Substitutions in a minibinder against an archaeal TrmB domain protein

The target was an archaeal transcription regulator TrmB N-terminal domain-containing protein.

Target sequence: MSNPLGELVKALEKLSFKPSDVRIYSLLLERGGMRVSEIARELDLSARFVRDRLKVLLKRGFVRREIVEKGWVGYIYSAEKPEKVLKEFKSSILGEIERIEKMFTD

Starting binder sequence: HFLSLKEIIRTLEGLMFMPAKILAKAKRLLAAGGTEAAFQEILSDIRSLAGDPEAYQKILEKQSREEKEAAEAAQ

Modelled complex:
Amino acid sequence: MSNPLGELVKALEKLSFKPSDVRIYSLLLERGGMRVSEIARELDLSARFVRDRLKVLLKRGFVRREIVEKGWVGYIYSAEKPEKVLKEFKSSILGEIERIEKMFTD
Amino acid sequence: HFLSLKEIIRTLEGLMFMPAKILAKAKRLLAAGGTEAAFQEILSDIRSLAGDPEAYQKILEKQSREEKEAAEAAQ
């Protein structure tokens, strides 16, 4: 029933990013910490869309956030170091490979 | 080793799109039968990416650049 390549396709779909994710991460890496509204303005995207993508990037370990109190309380988002991101991405890929191999080797 | 900011951004763009390129190849091979050889070929691609993402991404960038140049020459 299951096809190992089919399972790998599913895993790769899980790991995929949207083009806007690349734009957000690159902007943060170049500019440093930014608020959602600032990111949205720079990229000409809605704040809601940016916020949703930042949740994904945060969960995947591509960005971090800090609480800042400078007249108002809010989050500043920053890019994680490229080396850390590469390491976590590698780990995610290798983890999926191991899961699939175990599924079909037993 | 240290990369310039431009090189870092280019590498990350390749990595964030790299699963998509491998995914497209995997989907084509699956449609063609999804053989054991096809599975191993995709695993090799993924292991190459995981082992040295920068080097593998540069290879794909070179291929993409050559394809773009060929398309422009055909105009």
């Amino acid at each position: 029933m299951s096809n190992p390549l089919g399972e790998l396709v599913k895993a790769l779909e899980k790991l995929s990013f949207k083009p806007s994710d690349v734009r957000i991460y690159s902007l943060l890496l170049e500019r440093g910490g930014m608020r959602v509204s600032e990111i949205a303005r720079e990229l000409d995207l809605s704040a809601r869309f940016v916020r949703d993508r930042l949740k994904v990037l945060l969960k995947r370990g591509f960005v971090r956030r800090e609480i800042v109190e400078k007249g108002w309380v809010g989050y500043i988002y920053s890019a994680e170091k490229p080396e850390k991101v590469l390491k976590e991405f590698k780990s995610s890929i290798l983890g999926e490979i191991e899961r699939i191999e175990k599924m079909f080797t037993d | 080793h240290f990369l310039s900011l431009k090189e870092i951004i280019r590498t990350l763009e390749g990595l964030m799109f790299m699963p998509a390129k491998i995914l497209a190849k995997a989907k084509r091979l699956l449609a063609a039968g999804g053989t054991e050889a096809a599975f191993q070929e995709i695993l090799s691609d993924i292991r190459s990416l995981a082992g040295d993402p920068e080097a593998y991404q540069k290879i794909l960038e070179k291929q993409s650049r050559e394809e773009k140049e060929a398309a422009e020459a055909a105009q």

All structures and binding outcomes were computational predictions, and none was measured.

1. The binder was changed by Ile46Val, and predicted binding improved. In the binder's second helix, Ile46 had contacted target Leu8, Leu12, Ile93 and Ile97, whereas valine kept only Ile97. Binder Leu49 and Ala50 now reached target Ile93, and binder Pro19 met target Leu15, suggesting that the smaller side chain let its neighbours settle against this hydrophobic surface. The candidate became the incumbent.

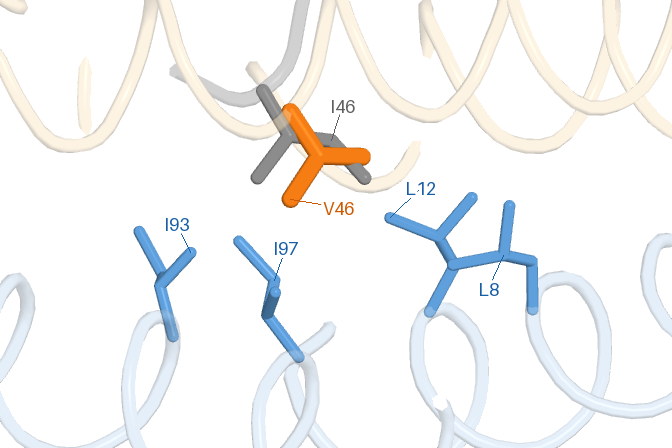
Ile46Val, with the old side chain in gray, the new one in orange, and target Leu8, Leu12, Ile93 and Ile97 in blue. These views use one predicted model apiece and draw its polar contacts as dashes; only those that persist from model to model count as bonds in the text.

2. Once Phe39Trp was in the sequence, predicted affinity was lower. Both rings lay against target Pro4, Leu5, Leu8 and Ile100, but binder Pro19 and Ala50 lost their recently acquired contacts. The bulkier indole may have shifted the second helix without finding new partners. The incumbent was retained.

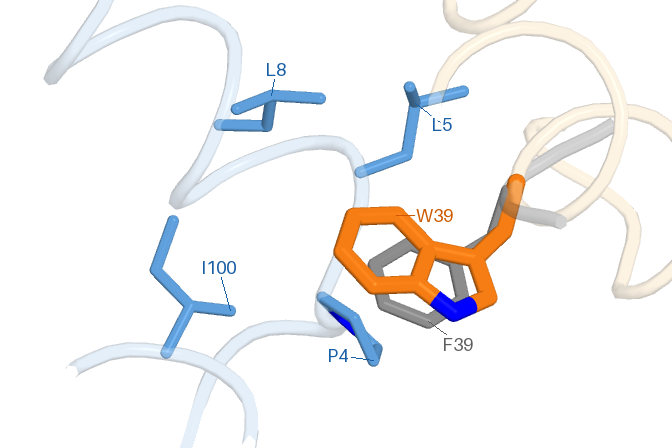
Phe39Trp beside target Pro4, Leu5, Leu8 and Ile100.

3. His1Gln, applied to the incumbent, yielded a tighter predicted binder. Neither residue, at the binder's N-terminus, touched the target consistently. The first helix gained contacts with target Pro82, Glu83 and Val85, while binder Pro19 left target Phe89. These distant changes did not clearly explain the improvement. Gln1 was carried forward.

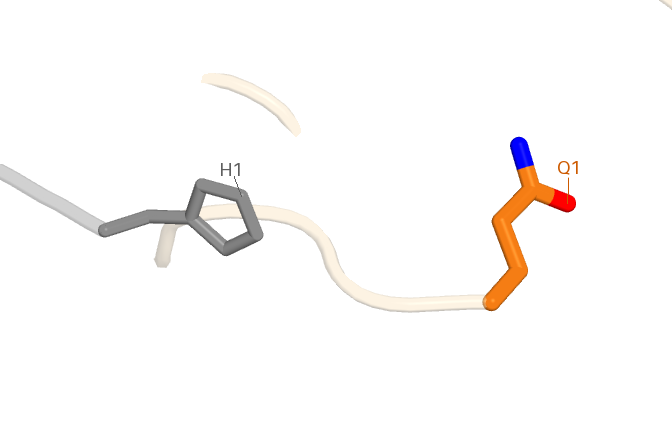
His1Gln, with the old binder superimposed on the new pose and no target residue near enough to draw.

4. The variant combining Pro19Tyr and Ala50Glu was predicted to be better able to bind. Pro19 had touched only target Leu15. Tyrosine contacted target Leu12, Leu15, Ser16, Phe89 and Ile93 and hydrogen-bonded to the Leu12 backbone, and removing proline may also have steadied the first helix. Binder Glu50 kept alanine's contact with target Leu94 and added the oppositely charged Lys90. Both substitutions were kept, although their contributions could not be separated.

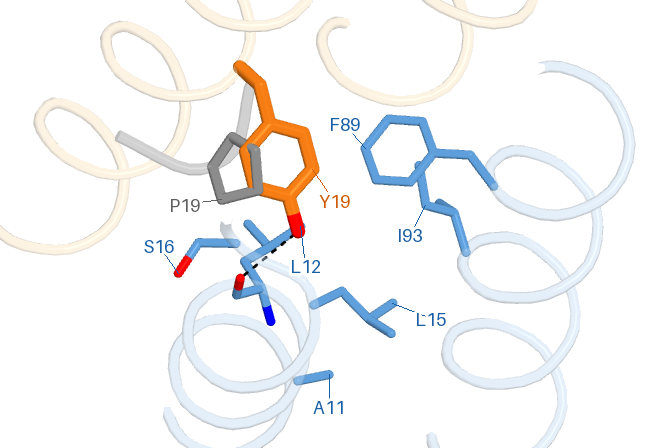
Pro19Tyr among target Ala11, Leu12, Leu15, Ser16, Phe89 and Ile93.

5. Changing the binder by Leu5His had no net effect on predicted binding. Near the start of the first helix, leucine had rested against target Leu29 and Glu30. Histidine kept only Leu29, while binder Thr11 reached target Leu86. The site appeared to tolerate a more polar residue, and the incumbent stood.

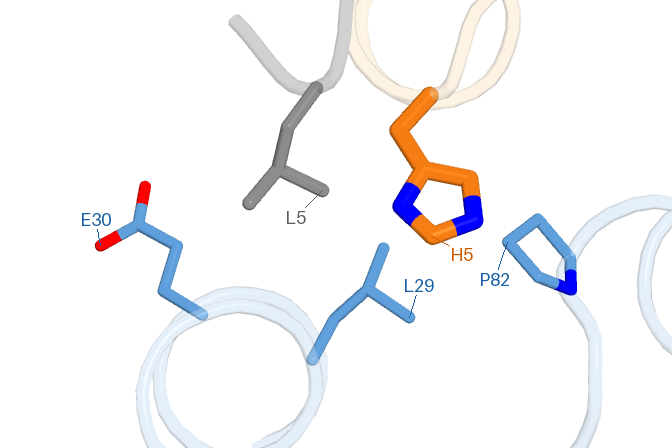
Leu5His near target Leu29, Glu30 and Pro82.

6. With Ala26Glu in the sequence, predicted affinity was far lower. Alanine, in the first helix, had only grazed target Leu5 and Val9, and the new complex could not be modelled reliably. A longer, charged side chain plausibly fitted poorly against these hydrophobic residues, though no dependable structure confirmed this. The candidate was rejected.

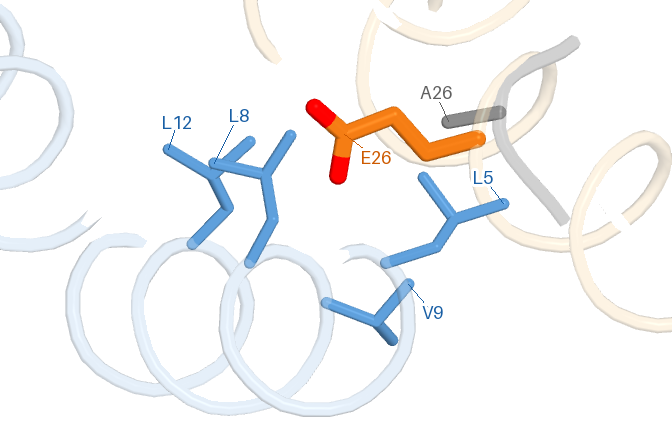
Ala26Glu with target Leu5, Leu8, Val9 and Leu12.

7. Applying Pro53Ile yielded a far tighter predicted binder. Proline had made no consistent target contact, whereas isoleucine lay against target Leu86 and Phe89. Further along the second helix, binder Gln57 contacted target Lys87 and hydrogen-bonded to target Lys90, and binder Ser64 hydrogen-bonded to target Glu83. Added hydrophobic burial and a more regular helix may together have engaged this stretch. The candidate became the incumbent.

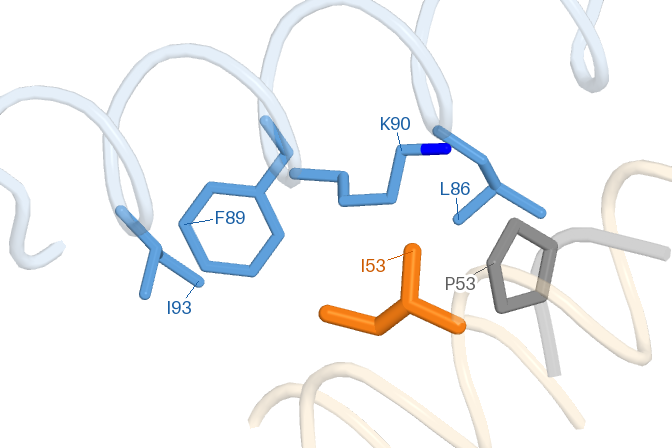
Pro53Ile, with the old binder superimposed on the new pose, beside target Leu86, Phe89, Lys90 and Ile93.

8. The Leu30His and Glu54Gln variant was expected to bind about as well as the incumbent. In the first helix, histidine preserved leucine's contacts with target Leu5, Gly6 and Val9, perhaps because its ring covered a similar area. In the second, glutamine only brushed target Lys90, against which glutamate had rested. Neither substitution was kept.

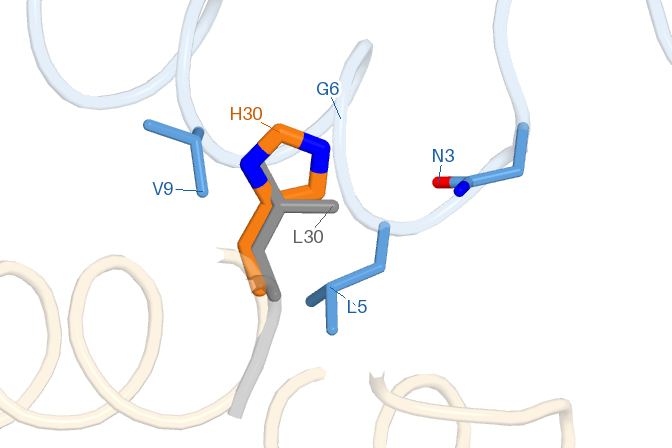
Leu30His beside target Asn3, Leu5, Gly6 and Val9.

9. The binder was changed by Glu50Val and Glu54Asp, with no net effect on computed binding. Valine added target Ile93 to glutamate's contacts with target Lys90 and Leu94, and aspartate formed a salt bridge with Lys90 that binder Glu54 had lacked. The new interactions may merely have offset the removal of a negative charge near that lysine. The incumbent was unchanged.

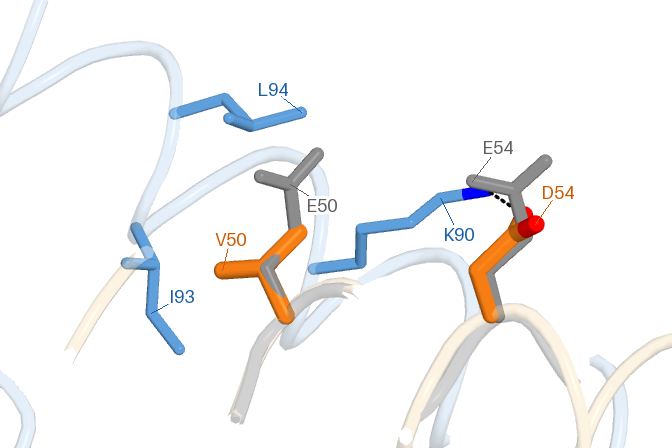
Glu50Val and Glu54Asp with target Lys90, Ile93 and Leu94.

10. Once Ile9Tyr and Ile42Phe were present, predicted affinity fell sharply. Tyrosine, in the first helix, kept target Ser26 but lost Glu30. Phenylalanine, in the second, reached target Val9 and Leu12 in addition to Leu5 and Leu8, while binder Leu30 and Val46 lost their respective contacts with those added residues. The phenylalanine may have crowded its neighbours, but either substitution could have caused the decline. Both were discarded.

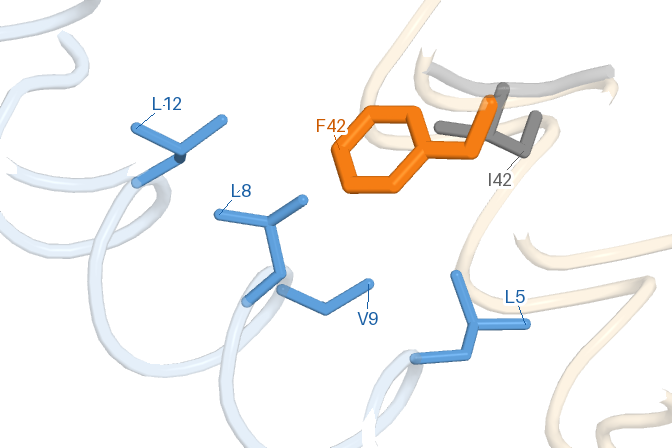
Ile42Phe against target Leu5, Leu8, Val9 and Leu12.

11. Tyr56Phe yielded a binder predicted to be equivalent to the incumbent. Tyrosine, in the second helix, had scarcely reached target Leu86. Phenylalanine made fuller contact, while binder Leu12 lost target Tyr25. The hydroxyl appeared dispensable, but the substitution was not adopted.

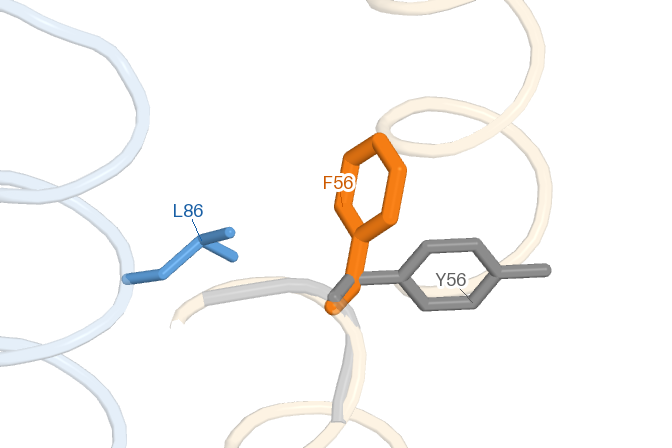
Tyr56Phe beside target Leu86.

12. The Glu54Lys variant was modelled as about equally able to bind. Like glutamate, lysine lay against target Lys90, although binder Gln57 lost target Leu86. Tolerance of this reversal suggested that charge at binder position 54 mattered little. Glu54 was retained.

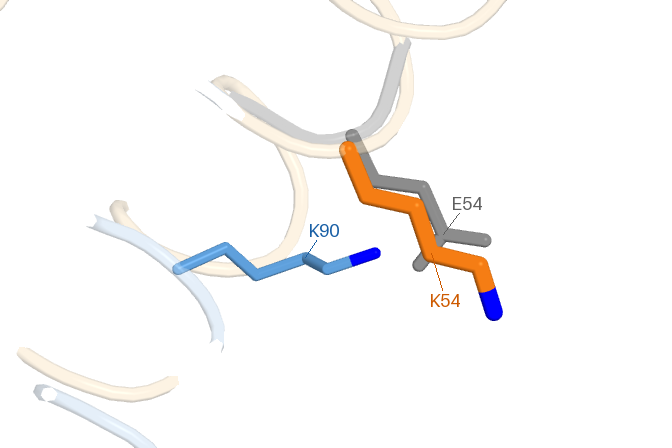
Glu54Lys beside target Lys90.

13. Changing the binder by Ile9Asn brought no net shift in predicted binding. Isoleucine had rested on target Ser26 and Glu30. Asparagine hydrogen-bonded to both side chains and to the Ser26 backbone, apparently an even trade, perhaps because exposed polar groups must give up water to pair. The incumbent stood.

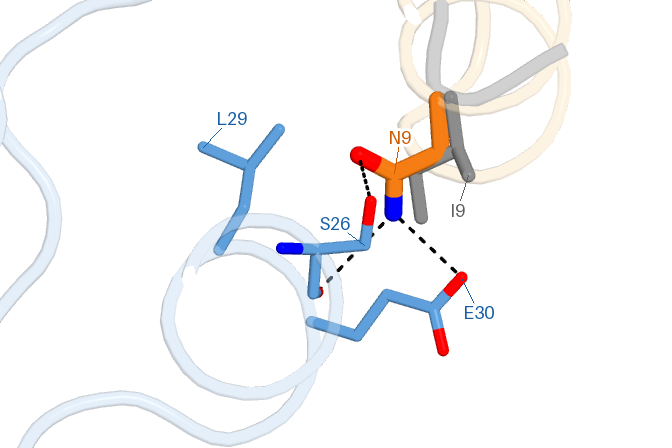
Ile9Asn near target Ser26, Leu29 and Glu30.

14. With Leu43Phe and Leu60Lys in the second helix, predicted affinity was lower. Phenylalanine added target Leu8 and Glu101 to the existing Ile97 contact. Lysine lost leucine's hold on target Pro82 and Glu83, and binder Glu61 and Ser64 also parted from Glu83. Loosening at this end of the helix was a plausible cause, though neither substitution was tested alone. Both were rejected.

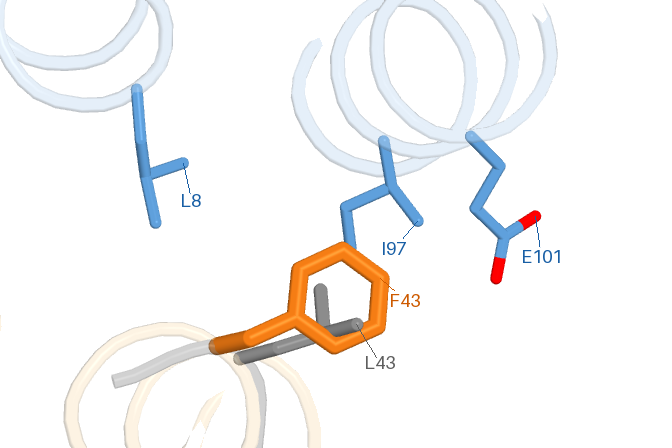
Leu43Phe with target Leu8, Ile97 and Glu101.

15. Ala38Val, applied to the incumbent, yielded comparable predicted binding. Early in the second helix, valine turned alanine's marginal approach to target Leu5 into a firm contact. The extra hydrophobic surface was apparently too small to matter, and Ala38 was retained.

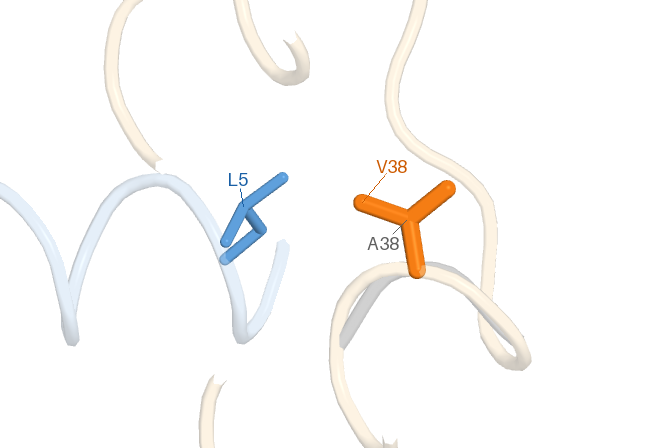
Ala38Val beside target Leu5.

16. The Leu5Val variant was expected to leave the binder just as able to bind. Valine preserved the contacts with target Leu29 and Glu30. Like the histidine result, this suggested a permissive position. The substitution was not carried forward.

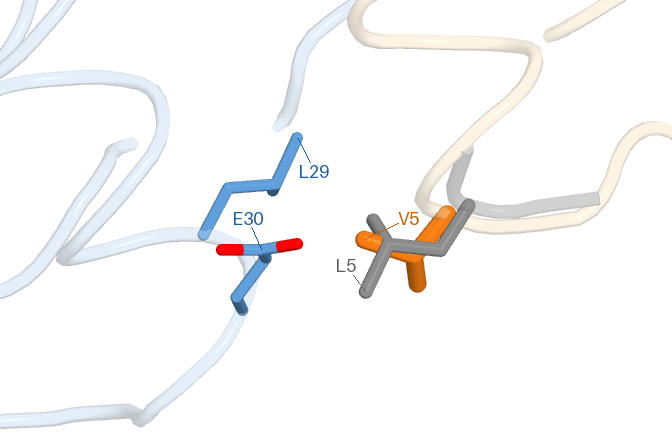
Leu5Val beside target Leu29 and Glu30.

17. The binder was changed by Lys27Arg, and predicted binding stayed about level. In the first helix, arginine lost lysine's contact with target Val9 but maintained the salt bridge to target Glu13, so either positive residue seemed adequate. Lys27 was retained.

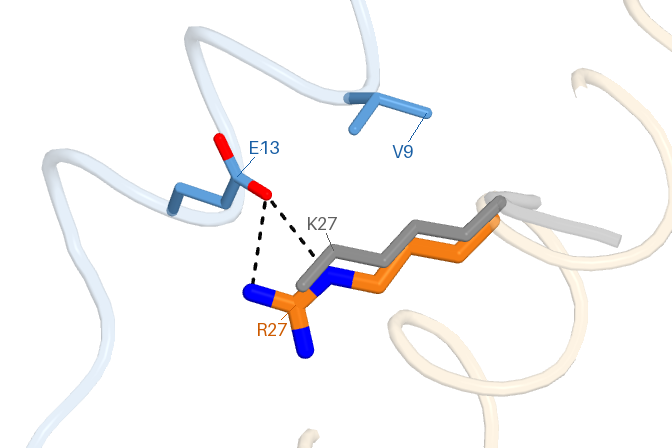
Lys27Arg with target Val9 and Glu13.

18. Once Ile42Ala was in the sequence, predicted affinity was essentially unchanged. Alanine hardly reached target Leu5 and Leu8, which isoleucine had covered. Binder Val46 gained target Leu8 and binder Tyr56 gained target Leu86, possibly in compensation. The incumbent was kept.

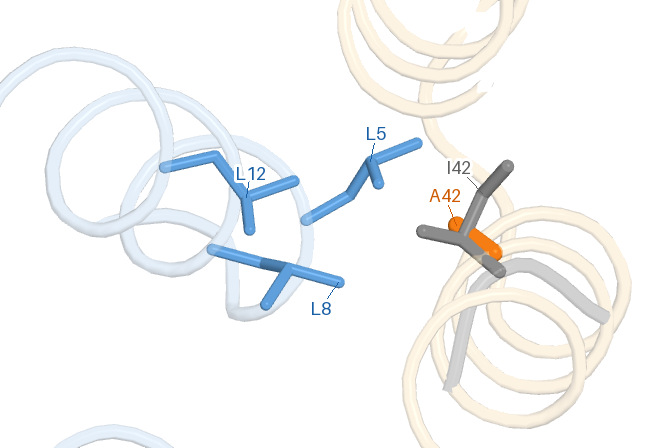
Ile42Ala near target Leu5, Leu8 and Leu12.

The best design was candidate 7, which carried His1Gln, Pro19Tyr, Ile46Val, Ala50Glu and Pro53Ile. Its interface was modelled with confidence, and it was predicted to bind far better than the starting design.

Final binder sequence: QFLSLKEIIRTLEGLMFMYAKILAKAKRLLAAGGTEAAFQEILSDVRSLEGDIEAYQKILEKQSREEKEAAEAAQ

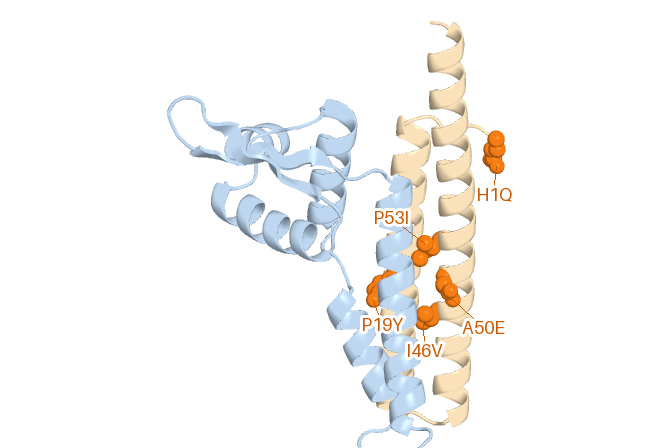
The final complex, with the target in pale blue, the binder in pale orange and the side chains that differ from the start as orange spheres.

Overall, the predictions favored two helices presenting nonpolar side chains to the target's hydrophobic surface. Binder Leu23, Leu30, Phe39, Leu43 and Val46 covered the region around target Leu5, Leu8, Leu12 and Ile97, with valine preferred to isoleucine at binder position 46. Binder Leu12, Met16 and Ile53 covered target Leu86 and Phe89, and hydrophobic isoleucine in place of Pro53 gave the largest predicted gain. An aromatic hydrogen-bond donor at binder position 19 was favored jointly with Glu50, and Gln1 was favored for unclear reasons. Around this core, the positive binder residues Lys27 and Arg47 paired with target Glu13 and Glu101, while binder Gln57 and Ser64 supplied hydrogen bonds.

The predictions disfavored glutamate in place of the binder's small Ala26 and tryptophan in place of Phe39, as well as the combinations Ile9Tyr with Ile42Phe and Leu43Phe with Leu60Lys. Binder positions 5, 38, 54 and 56 accepted the alternatives tried without benefit, and additional contacts alone did not reliably improve predicted binding.